# A minibinder against a Bacillus chagasin-domain protein

The target is a proteinase inhibitor I42 chagasin domain-containing protein from an unclassified Bacillus, possibly just one domain of it: MLALLLLLGCTDAREPIDEETPLKSPPGLTISVGEETITPVLGSYSWSYDRGDGTATGEHADSAAPPDLVEGQKVVNVNTNTKVRLNFEIQPAHYQVRIWNSQNDIIRTDNTVVLSGFKGKAIYEVLATWGQGTASYAFALNVKED

The starting design is a minibinder of 91 residues: MRLEFKLSEEDKPPVRVYGSEGEVYEIEEAELRFREGDIQAWLLVARYEGEPPKYLGLVVRNGRLINFAPLSEDREEVERRLREKYRRYLR

Predicted complex (target, then binder):
Amino acid sequence: MLALLLLLGCTDAREPIDEETPLKSPPGLTISVGEETITPVLGSYSWSYDRGDGTATGEHADSAAPPDLVEGQKVVNVNTNTKVRLNFEIQPAHYQVRIWNSQNDIIRTDNTVVLSGFKGKAIYEVLATWGQGTASYAFALNVKED
Amino acid sequence: MRLEFKLSEEDKPPVRVYGSEGEVYEIEEAELRFREGDIQAWLLVARYEGEPPKYLGLVVRNGRLINFAPLSEDREEVERRLREKYRRYLR
């Protein structure tokens, strides 16, 4: 208690703060699906990179909708008990997960990858936000009956 | 699309805009469209020599550019993208 209190109290945010070097592009994402790992397709993004010398770059890329992006990708089979985890290179401030149908409609939005209530191909879009911008990532899973 | 920005405290929003090949855009108008706390969303009208004006969206926090909607002649498209990007930073 005493040492911890002294550390927290005595260092109350006055260590010289250099901004961490900002990222030049959106962070990577991989997805753990049971024992497998998949790499989603990077979709639309907008990213700014401040160089610290009074200049910055901004880059924007459009993409096809998630159903089109994942067309032709290998699709991992899962059931409602499969563990799915998002592994961001850099943790975003927040993200949401959209589910799309094959007619390019968003049918559900959650803060996790939801498997229950689906049968067959489920198309996911992860939308993530950092202090430097936003990025969309797409992947699909084949949800089998239990 | 890739743009270059120079931060300028005298401008509002505090940036000047350049194309990736050094094209200098004249900012003819700047309108604050959305604001919550320290997050601001600006709509700019930008012109490059002899071309029709285009629209650009900027999301700014504490004088720093944190996101943008790319240049387009379609004002409604830029406003839609700007709103979407701005909303991503709200709690």

The site is mostly β-structure: the target's S46 to D50 and G54 to H60, together with H94 and the turn region from T129 to T134. The binder's strand 1 and the loop after it run along a strand edge, with M1, L3, F5 and L7 pairing through the backbone with target H60, G58, A56 and G54, respectively. Binder strand 6 reaches target S48, D50 and G133 and lays F68 over target G58 to H60, while the binder's helix contributes K85, R88 and Y89.

All structures and changes in binding here are computed, not measured. Each trial mutates the working design, the best binder so far.

## Strand 6 and the helix

Trial 1 is I66->S/R88->L, and with these in place the binder is predicted to hold the target far more tightly. S66 keeps the backbone pairing with target G133 and adds a hydrogen bond to the backbone of target G131, as suits a small hydroxyl beside a glycine turn. L88 gives up the arginine's contacts with target L127, T129 and T134, but keeps the backbone bond to target H94 and now rests against that residue. Either change could account for the gain, and both are carried forward.

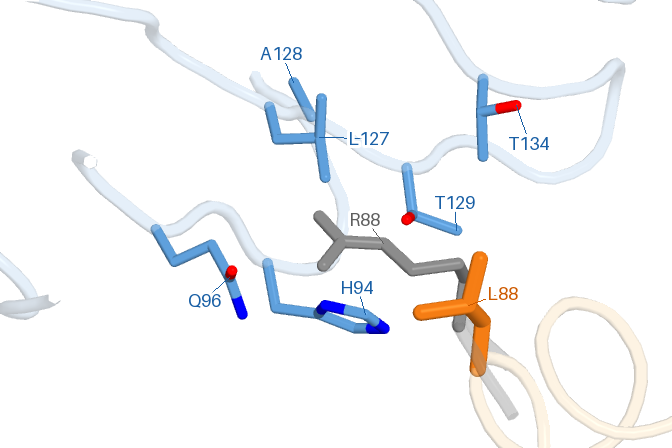
R88->L, with the old side chain gray, the new one orange, and target residues including H94, L127, T129 and T134 blue. These views use one predicted model apiece and draw its polar contacts as dashes; a bond that most other predictions lack is treated as absent in the text.

For S66->I/Y89->F, in trial 2, the predicted interface is likely far worse than the working design's. The variant cannot be placed reliably on the target. Both mutations remove a hydroxyl, from residues that had bonded to the backbone of target G131 and W130, which suggests that this turn favors polar partners.

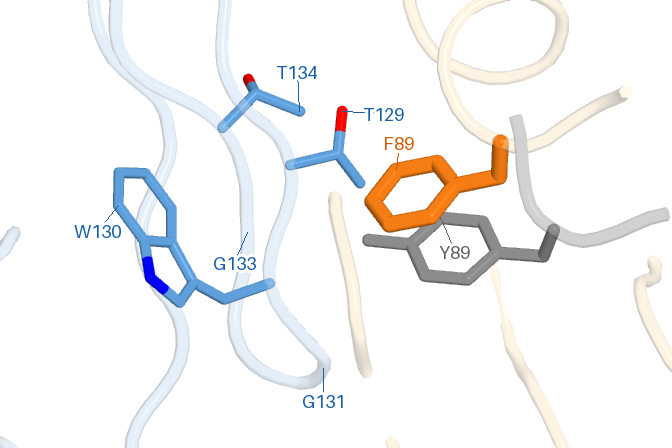
Y89->F beside target T129, W130, G131, G133 and T134.

## Strand 1 along the target's edge

In trial 3, F5->H/K6->R/L7->R/S66->I makes for a much worse predicted binder. H5 keeps the pairing with target A56, R6 leans on target T55, and R7 trades the leucine's packing for a salt bridge to target D50. However, I66 loses the hydrogen bonds to target G131 and G133, and the binder shifts. Reverting S66 is a plausible cause, since trial 2 shares it, but neither trial isolates it.

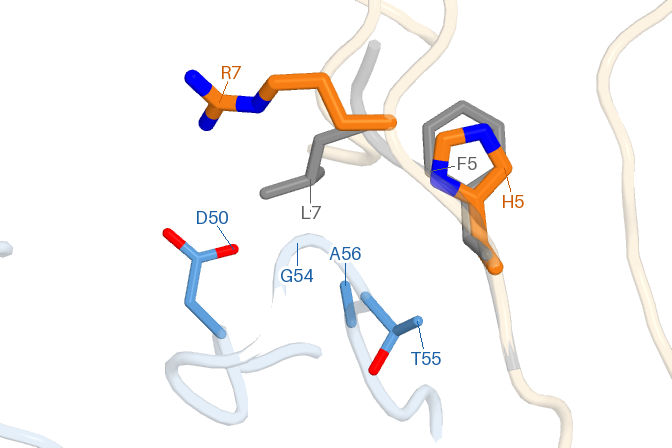
L7->R and F5->H with target D50, G54, T55 and A56.

Once L3->V/N67->T is introduced in trial 4, the binder is expected to bind far more loosely. No dependable complex emerges. In the working design L3 lies against target G58 and N67 bonds to target T134, and the shorter, β-branched replacements may not reach these partners.

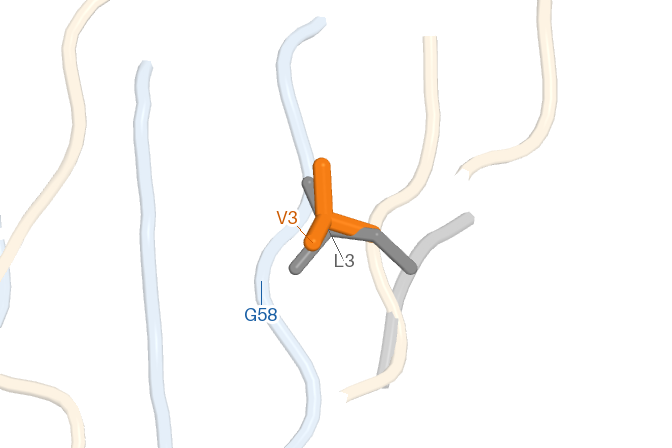
L3->V opposite target G58.

Trial 5 tests L3->E alone, and its modelled interface is likely much poorer than the working design's. Both the packing and the backbone pairing with target G58 disappear, the glutamate finds no lasting partner, and the binder docks differently. A glycine leaves a flat patch of backbone that leucine can cover, and a carboxylate probably pays too much to shed its water there.

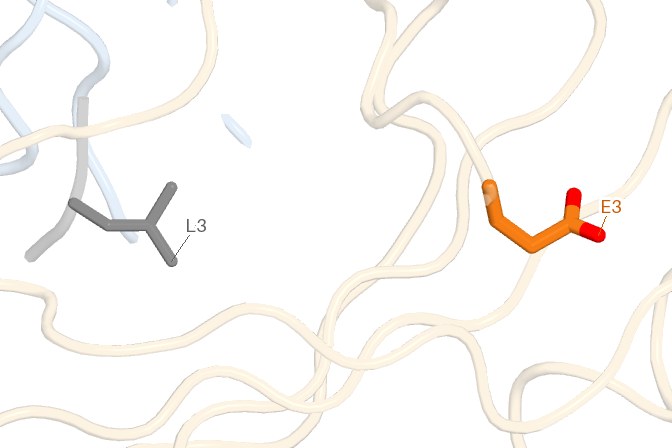
L3->E, with the old binder laid onto the new pose and no target residue near enough to draw.

F5->Y, in trial 6, makes for an essentially unchanged binder by prediction. The bond to target A56 belongs to the backbone, and either ring preserves it. Binder R61 and Y89 pick up packing against target I17 with no evident benefit, and the working design keeps F5.

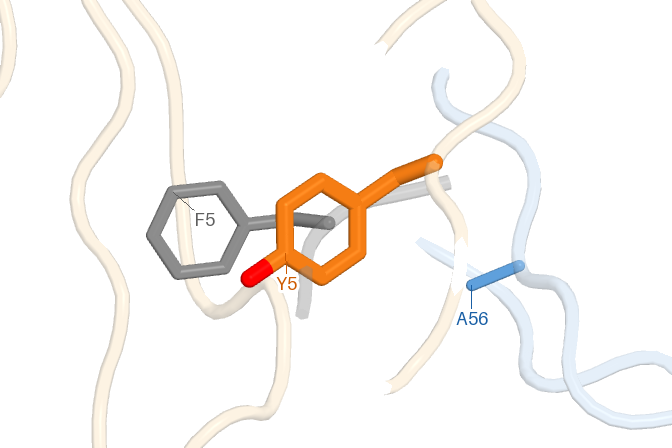
F5->Y next to target A56.

With E4->M/P70->A in trial 7, predicted binding is far weaker. Methionine lies against target R51 and T55 but cannot replace the salt bridge to R51, and alanine loses the proline's contact with target H60. The binder shifts, gaining a salt bridge from its R2 to target E59, among other contacts, while F68 leaves target S46 and Y89 loses its bond to target W130. The disturbance spreads well beyond the mutated residues, and either could have started it.

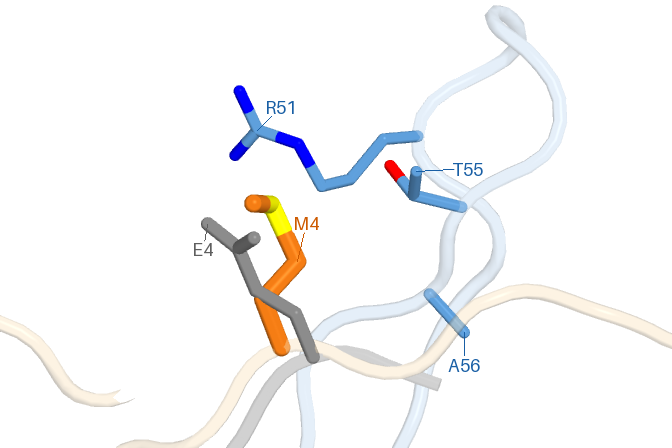
E4->M with target R51, T55 and A56.

For K6->Y, in trial 8, the computed interface is likely on a par with the working design's. The lysine only grazes target G54 and T55, whereas the tyrosine settles against T55. That extra contact seems to be worth little, and the mutation is not kept.

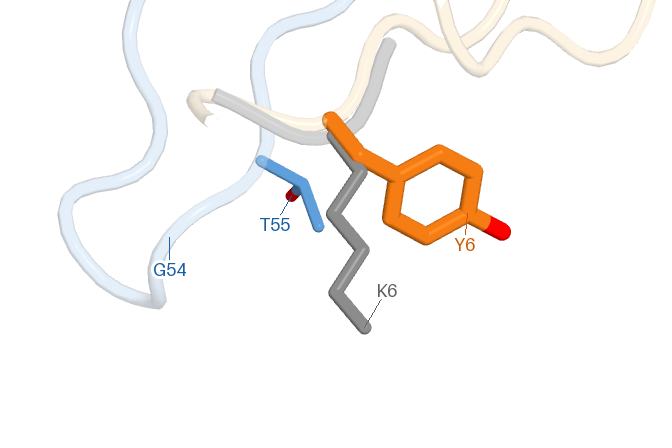
K6->Y beside target G54 and T55.

## Across both strands and the helix

Trial 9 combines F5->S/L7->R/P70->Q/L88->T, which makes for a far worse binder in the prediction. There is no trustworthy pose to inspect. Every mutation replaces a nonpolar side chain with a polar one, putting at risk the packing of L7 on target G54 and T55, P70 on target H60, and L88 on target H94. Their separate effects are unknown.

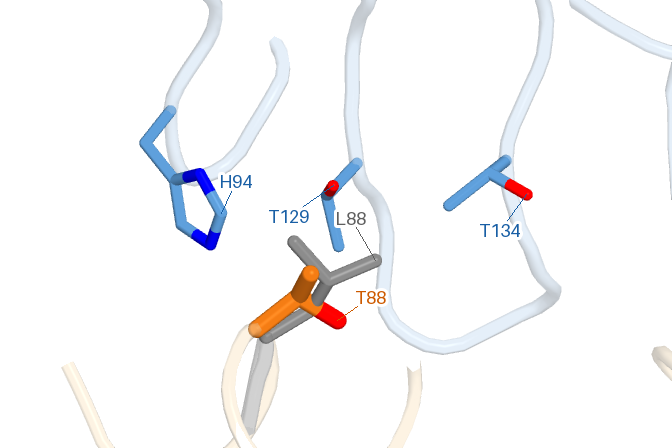
L88->T, with the variant laid onto the earlier design's pose, near target H94, T129 and T134.

When F68->Y/L88->E is introduced in trial 10, the binder is predicted to bind much more loosely, again without a reliable placement. F68 had covered target S46, G58, E59 and H60, where an added hydroxyl may lack room or a partner. E88 puts a charge where leucine had packed against target H94. Either could be the problem.

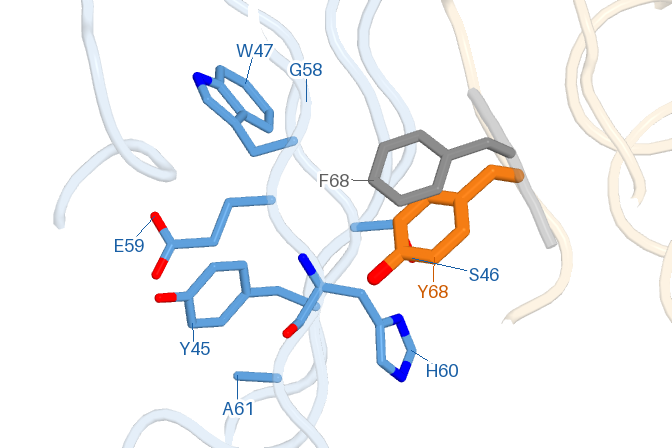
F68->Y, with the variant laid onto the earlier design's pose, among target Y45 to W47 and G58 to A61.

The predicted interface for M1->F/R2->Q/R64->E/S66->R, trial 11, is likely far inferior to the working design's. F1 loses the backbone pairing with target H60, while position 2 stays marginal. E64 forfeits the salt bridge to target D50, as one would expect from a charge reversal. R66 lies against target G131 but makes none of the serine's hydrogen bonds, and binder N67 lets go of target T134. The new packing apparently cannot repay these polar losses.

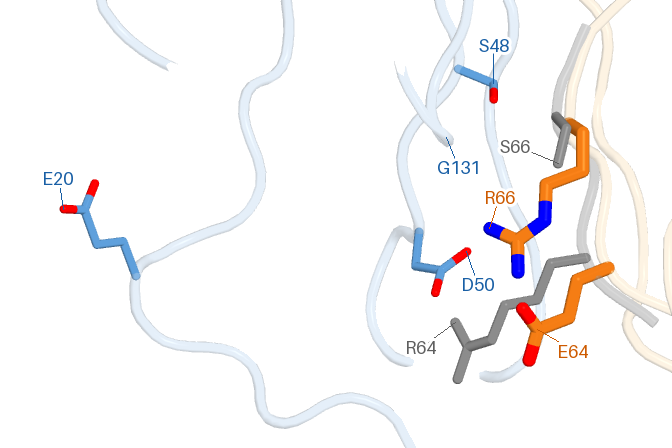
S66->R and R64->E with target E20, S48, D50 and G131.

## Strand 1 and the loop that follows

In trial 12, F5->Y/K6->R/L7->Y/D11->E makes for a better predicted binder, and the whole set enters the working design. Y7 keeps the backbone bond to target G54, spreads over target D50, G54, T55 and A56, and hydrogen bonds to D50. Y5 pairs as before, R6 meets target T55, and position 11 remains out of steady contact. Elsewhere binder L88 gains packing on target T129, and N67 loses its bond to target T134. Y7 is the tempting explanation, since F5->Y alone was neutral, but it is not tested separately.

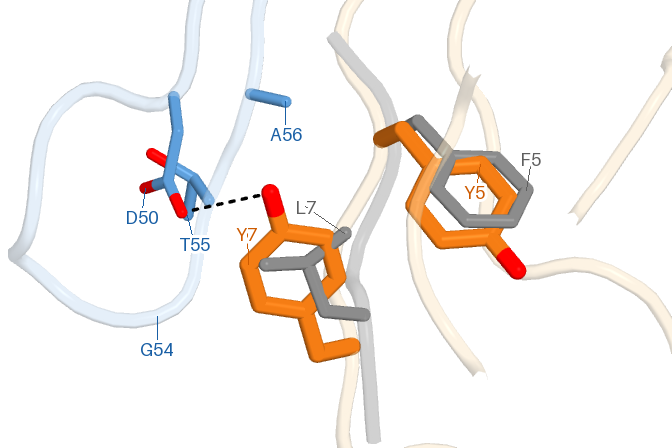
L7->Y and F5->Y against target D50, G54, T55 and A56.

With L3->T/E4->D/R6->M/P70->F in trial 13, the binder is expected to hold the target far more weakly, and its position becomes uncertain. Threonine may cover target G58 less well than leucine, aspartate may fall short of target R51, and phenylalanine may crowd target H60. M6 replaces a contact with target T55 that has so far seemed undemanding.

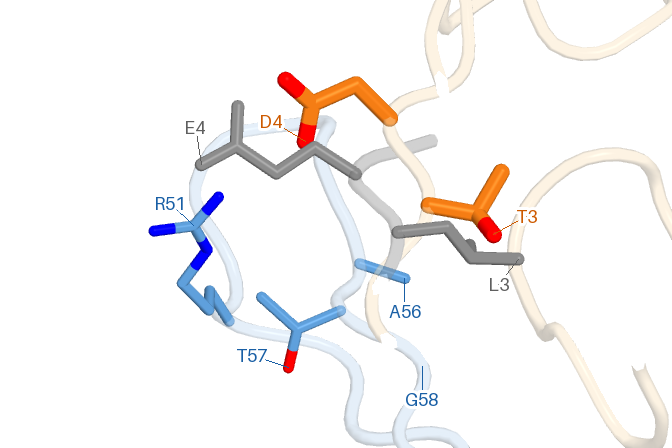
E4->D and L3->T, with the variant laid onto the earlier design's pose, near target R51 and A56 to G58.

For E4->R/R6->F, in trial 14, the modelled interface is likely about equal to the working design's. R4 replaces the salt bridge with a like charge near target R51, yet it packs against R51 and T55. F6 retains contact with target T55, and binder N67 regains its bond to target T134. The salt bridge thus looks dispensable in this setting, so its loss alone may not explain trial 7. Neither mutation is kept.

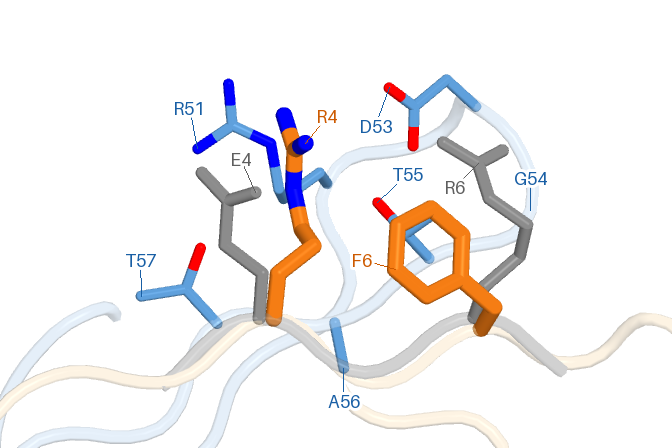
E4->R and R6->F with target R51 and D53 to T57.

## Around the target's S48 and G58

R6->L/L65->R, in trial 15, makes for a much worse binder by prediction, with no convincing docked structure. R6 had touched target T55, and L65 had both packed against target S48 and bonded to it through the backbone. Position 6 has accepted quite different side chains, so I suspect the long, charged arginine at 65.

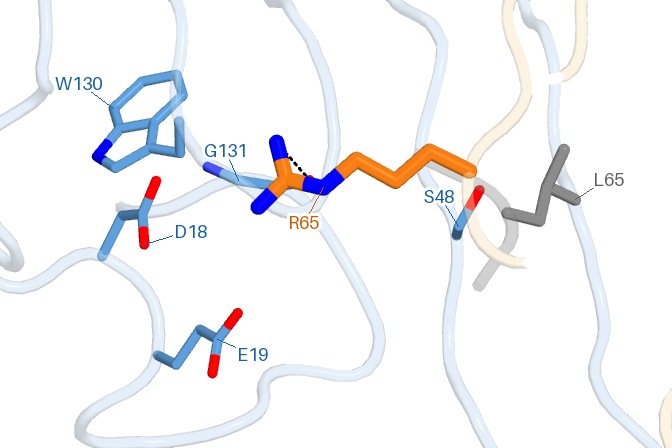
L65->R with target D18, E19, S48, W130 and G131.

Once L3->F/R61->Y is in place for trial 16, computed binding is far looser. F3 pairs with target A56 instead of G58, suggesting that the strand has slipped out of register. Binder E4 loses its salt bridge to target R51, and Y7 loses its bond to target D50 and its packing on A56. Y61 packs against target W130 and G131, where the arginine had made little contact, but this does not rescue the variant.

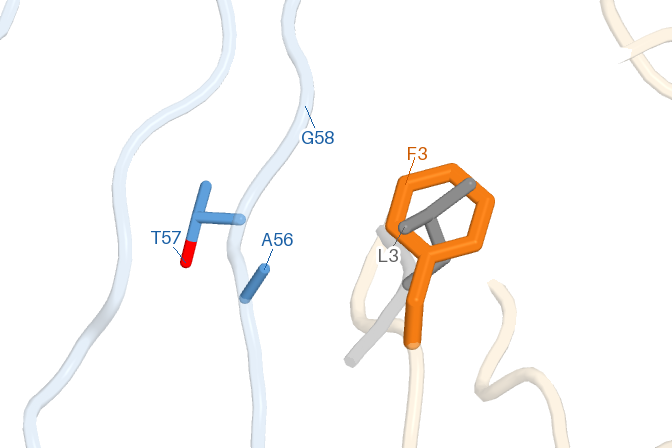
L3->F, with the old binder laid onto the new pose, beside target A56, T57 and G58.

Trial 17 tests L65->Y alone, and the predicted interface is likely far worse than the working design's. The tyrosine still packs against target S48 and reaches on to A56 and G58. It hydrogen bonds to S48 in place of the leucine's backbone bond, while binder S66 loses its bond to target G131. The ring touches more of the target, but its bulk probably keeps strand 6 from seating well.

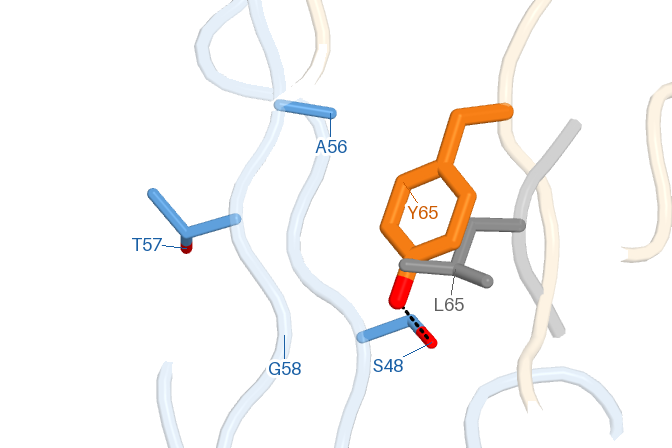
L65->Y with target S48, A56, T57 and G58.

In trial 18, M1->F/L3->M/E4->K/N67->Y makes for a far poorer predicted binder. Strand 1 slides by two residues, so that F1 pairs with target D62, M3 with target H60, and Y5 with target G58. K4 meets target E59 rather than R51, position 67 moves from target G133 to S46, and Y7 loses target D50. Backbone pairing survives, but apparently in a less favorable register.

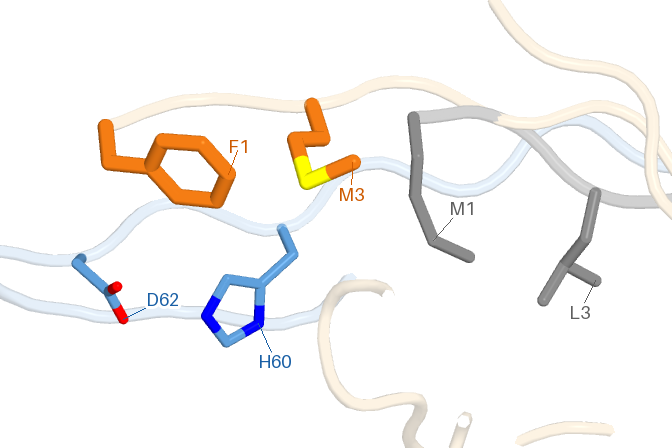
L3->M and M1->F, with the old binder laid onto the new pose, near target H60 and D62.

## Strand 5

With V59->I in trial 19, the binder is predicted to bind more tightly, and the mutation is kept. Neither side chain makes steady contact with the target. Elsewhere, binder S66 gains a backbone bond to target S48, N67 recovers its bond to target T134, and F68 extends onto target W47. Meanwhile binder Y7 loses target D50 and T55, so those contacts are evidently not essential. The extra methylene may adjust strand 6 from within the binder, though the contacts do not show how.

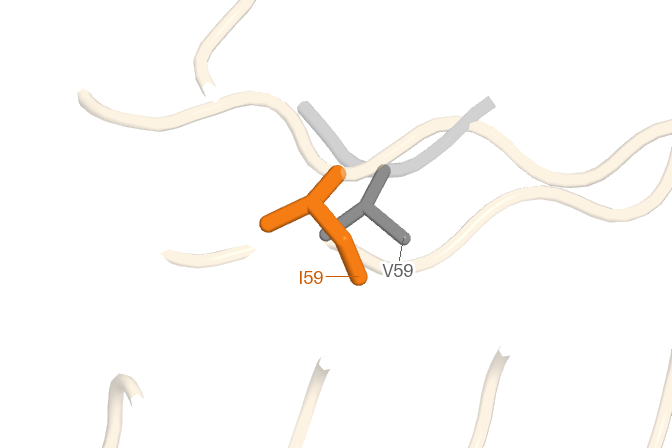
V59->I, with no target residue close enough to draw.

## The interface as a whole

The best design is that of trial 19, carrying F5->Y/K6->R/L7->Y/D11->E/V59->I/I66->S/R88->L. It is predicted to bind far better than the starting design, and its interface is modelled with confidence.

Its sequence is: MRLEYRYSEEEKPPVRVYGSEGEVYEIEEAELRFREGDIQAWLLVARYEGEPPKYLGLIVRNGRLSNFAPLSEDREEVERRLREKYRLYLR

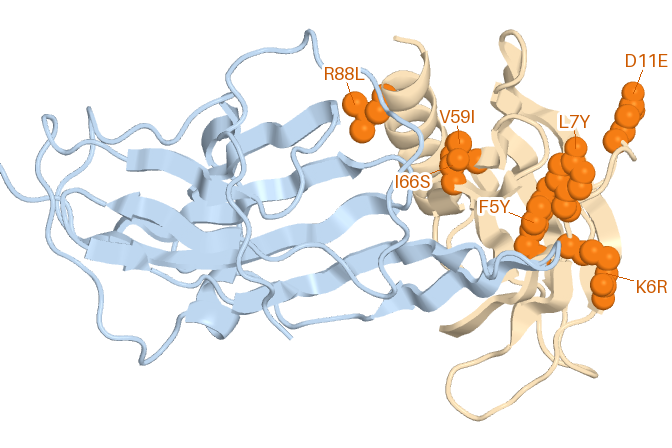
The whole final complex, with the target pale blue, the binder pale orange, and side chains that differ from the start as orange spheres.

The predictions favor a binder strand held in register, with positions 1, 3, 5 and 7 paired to target H60, G58, A56 and G54. Leucine is the safest choice at binder position 3: every variant replacing it fares far worse, although only glutamate is tested alone. Position 5 takes phenylalanine or tyrosine, and tyrosine at 7 is part of an improved combination. Position 6 is permissive, and position 4 need not always be acidic.

Along binder strand 6 and the loop beyond, they favor arginine at 64 for target D50, leucine at 65 against target S48, a small hydroxyl at 66 by the target's G131 to G133 turn, and asparagine at 67 for target T134. Phenylalanine at 68 and proline at 70 cover the area around target H60. The helix does well with leucine at 88 against target H94 and tyrosine at 89 bonding to the backbone of target W130. Most of these preferences rest on combined mutations, whereas leucine over tyrosine at 65 and isoleucine over valine at 59, outside the contact surface, are each shown alone.

The predictions argue against a negative charge at binder position 3, bulk at 65 or 66, removing the hydroxyls that face the target's turn, and changes that slide strand 1. Added contacts are a poor trade here when they cost the backbone pairing its register.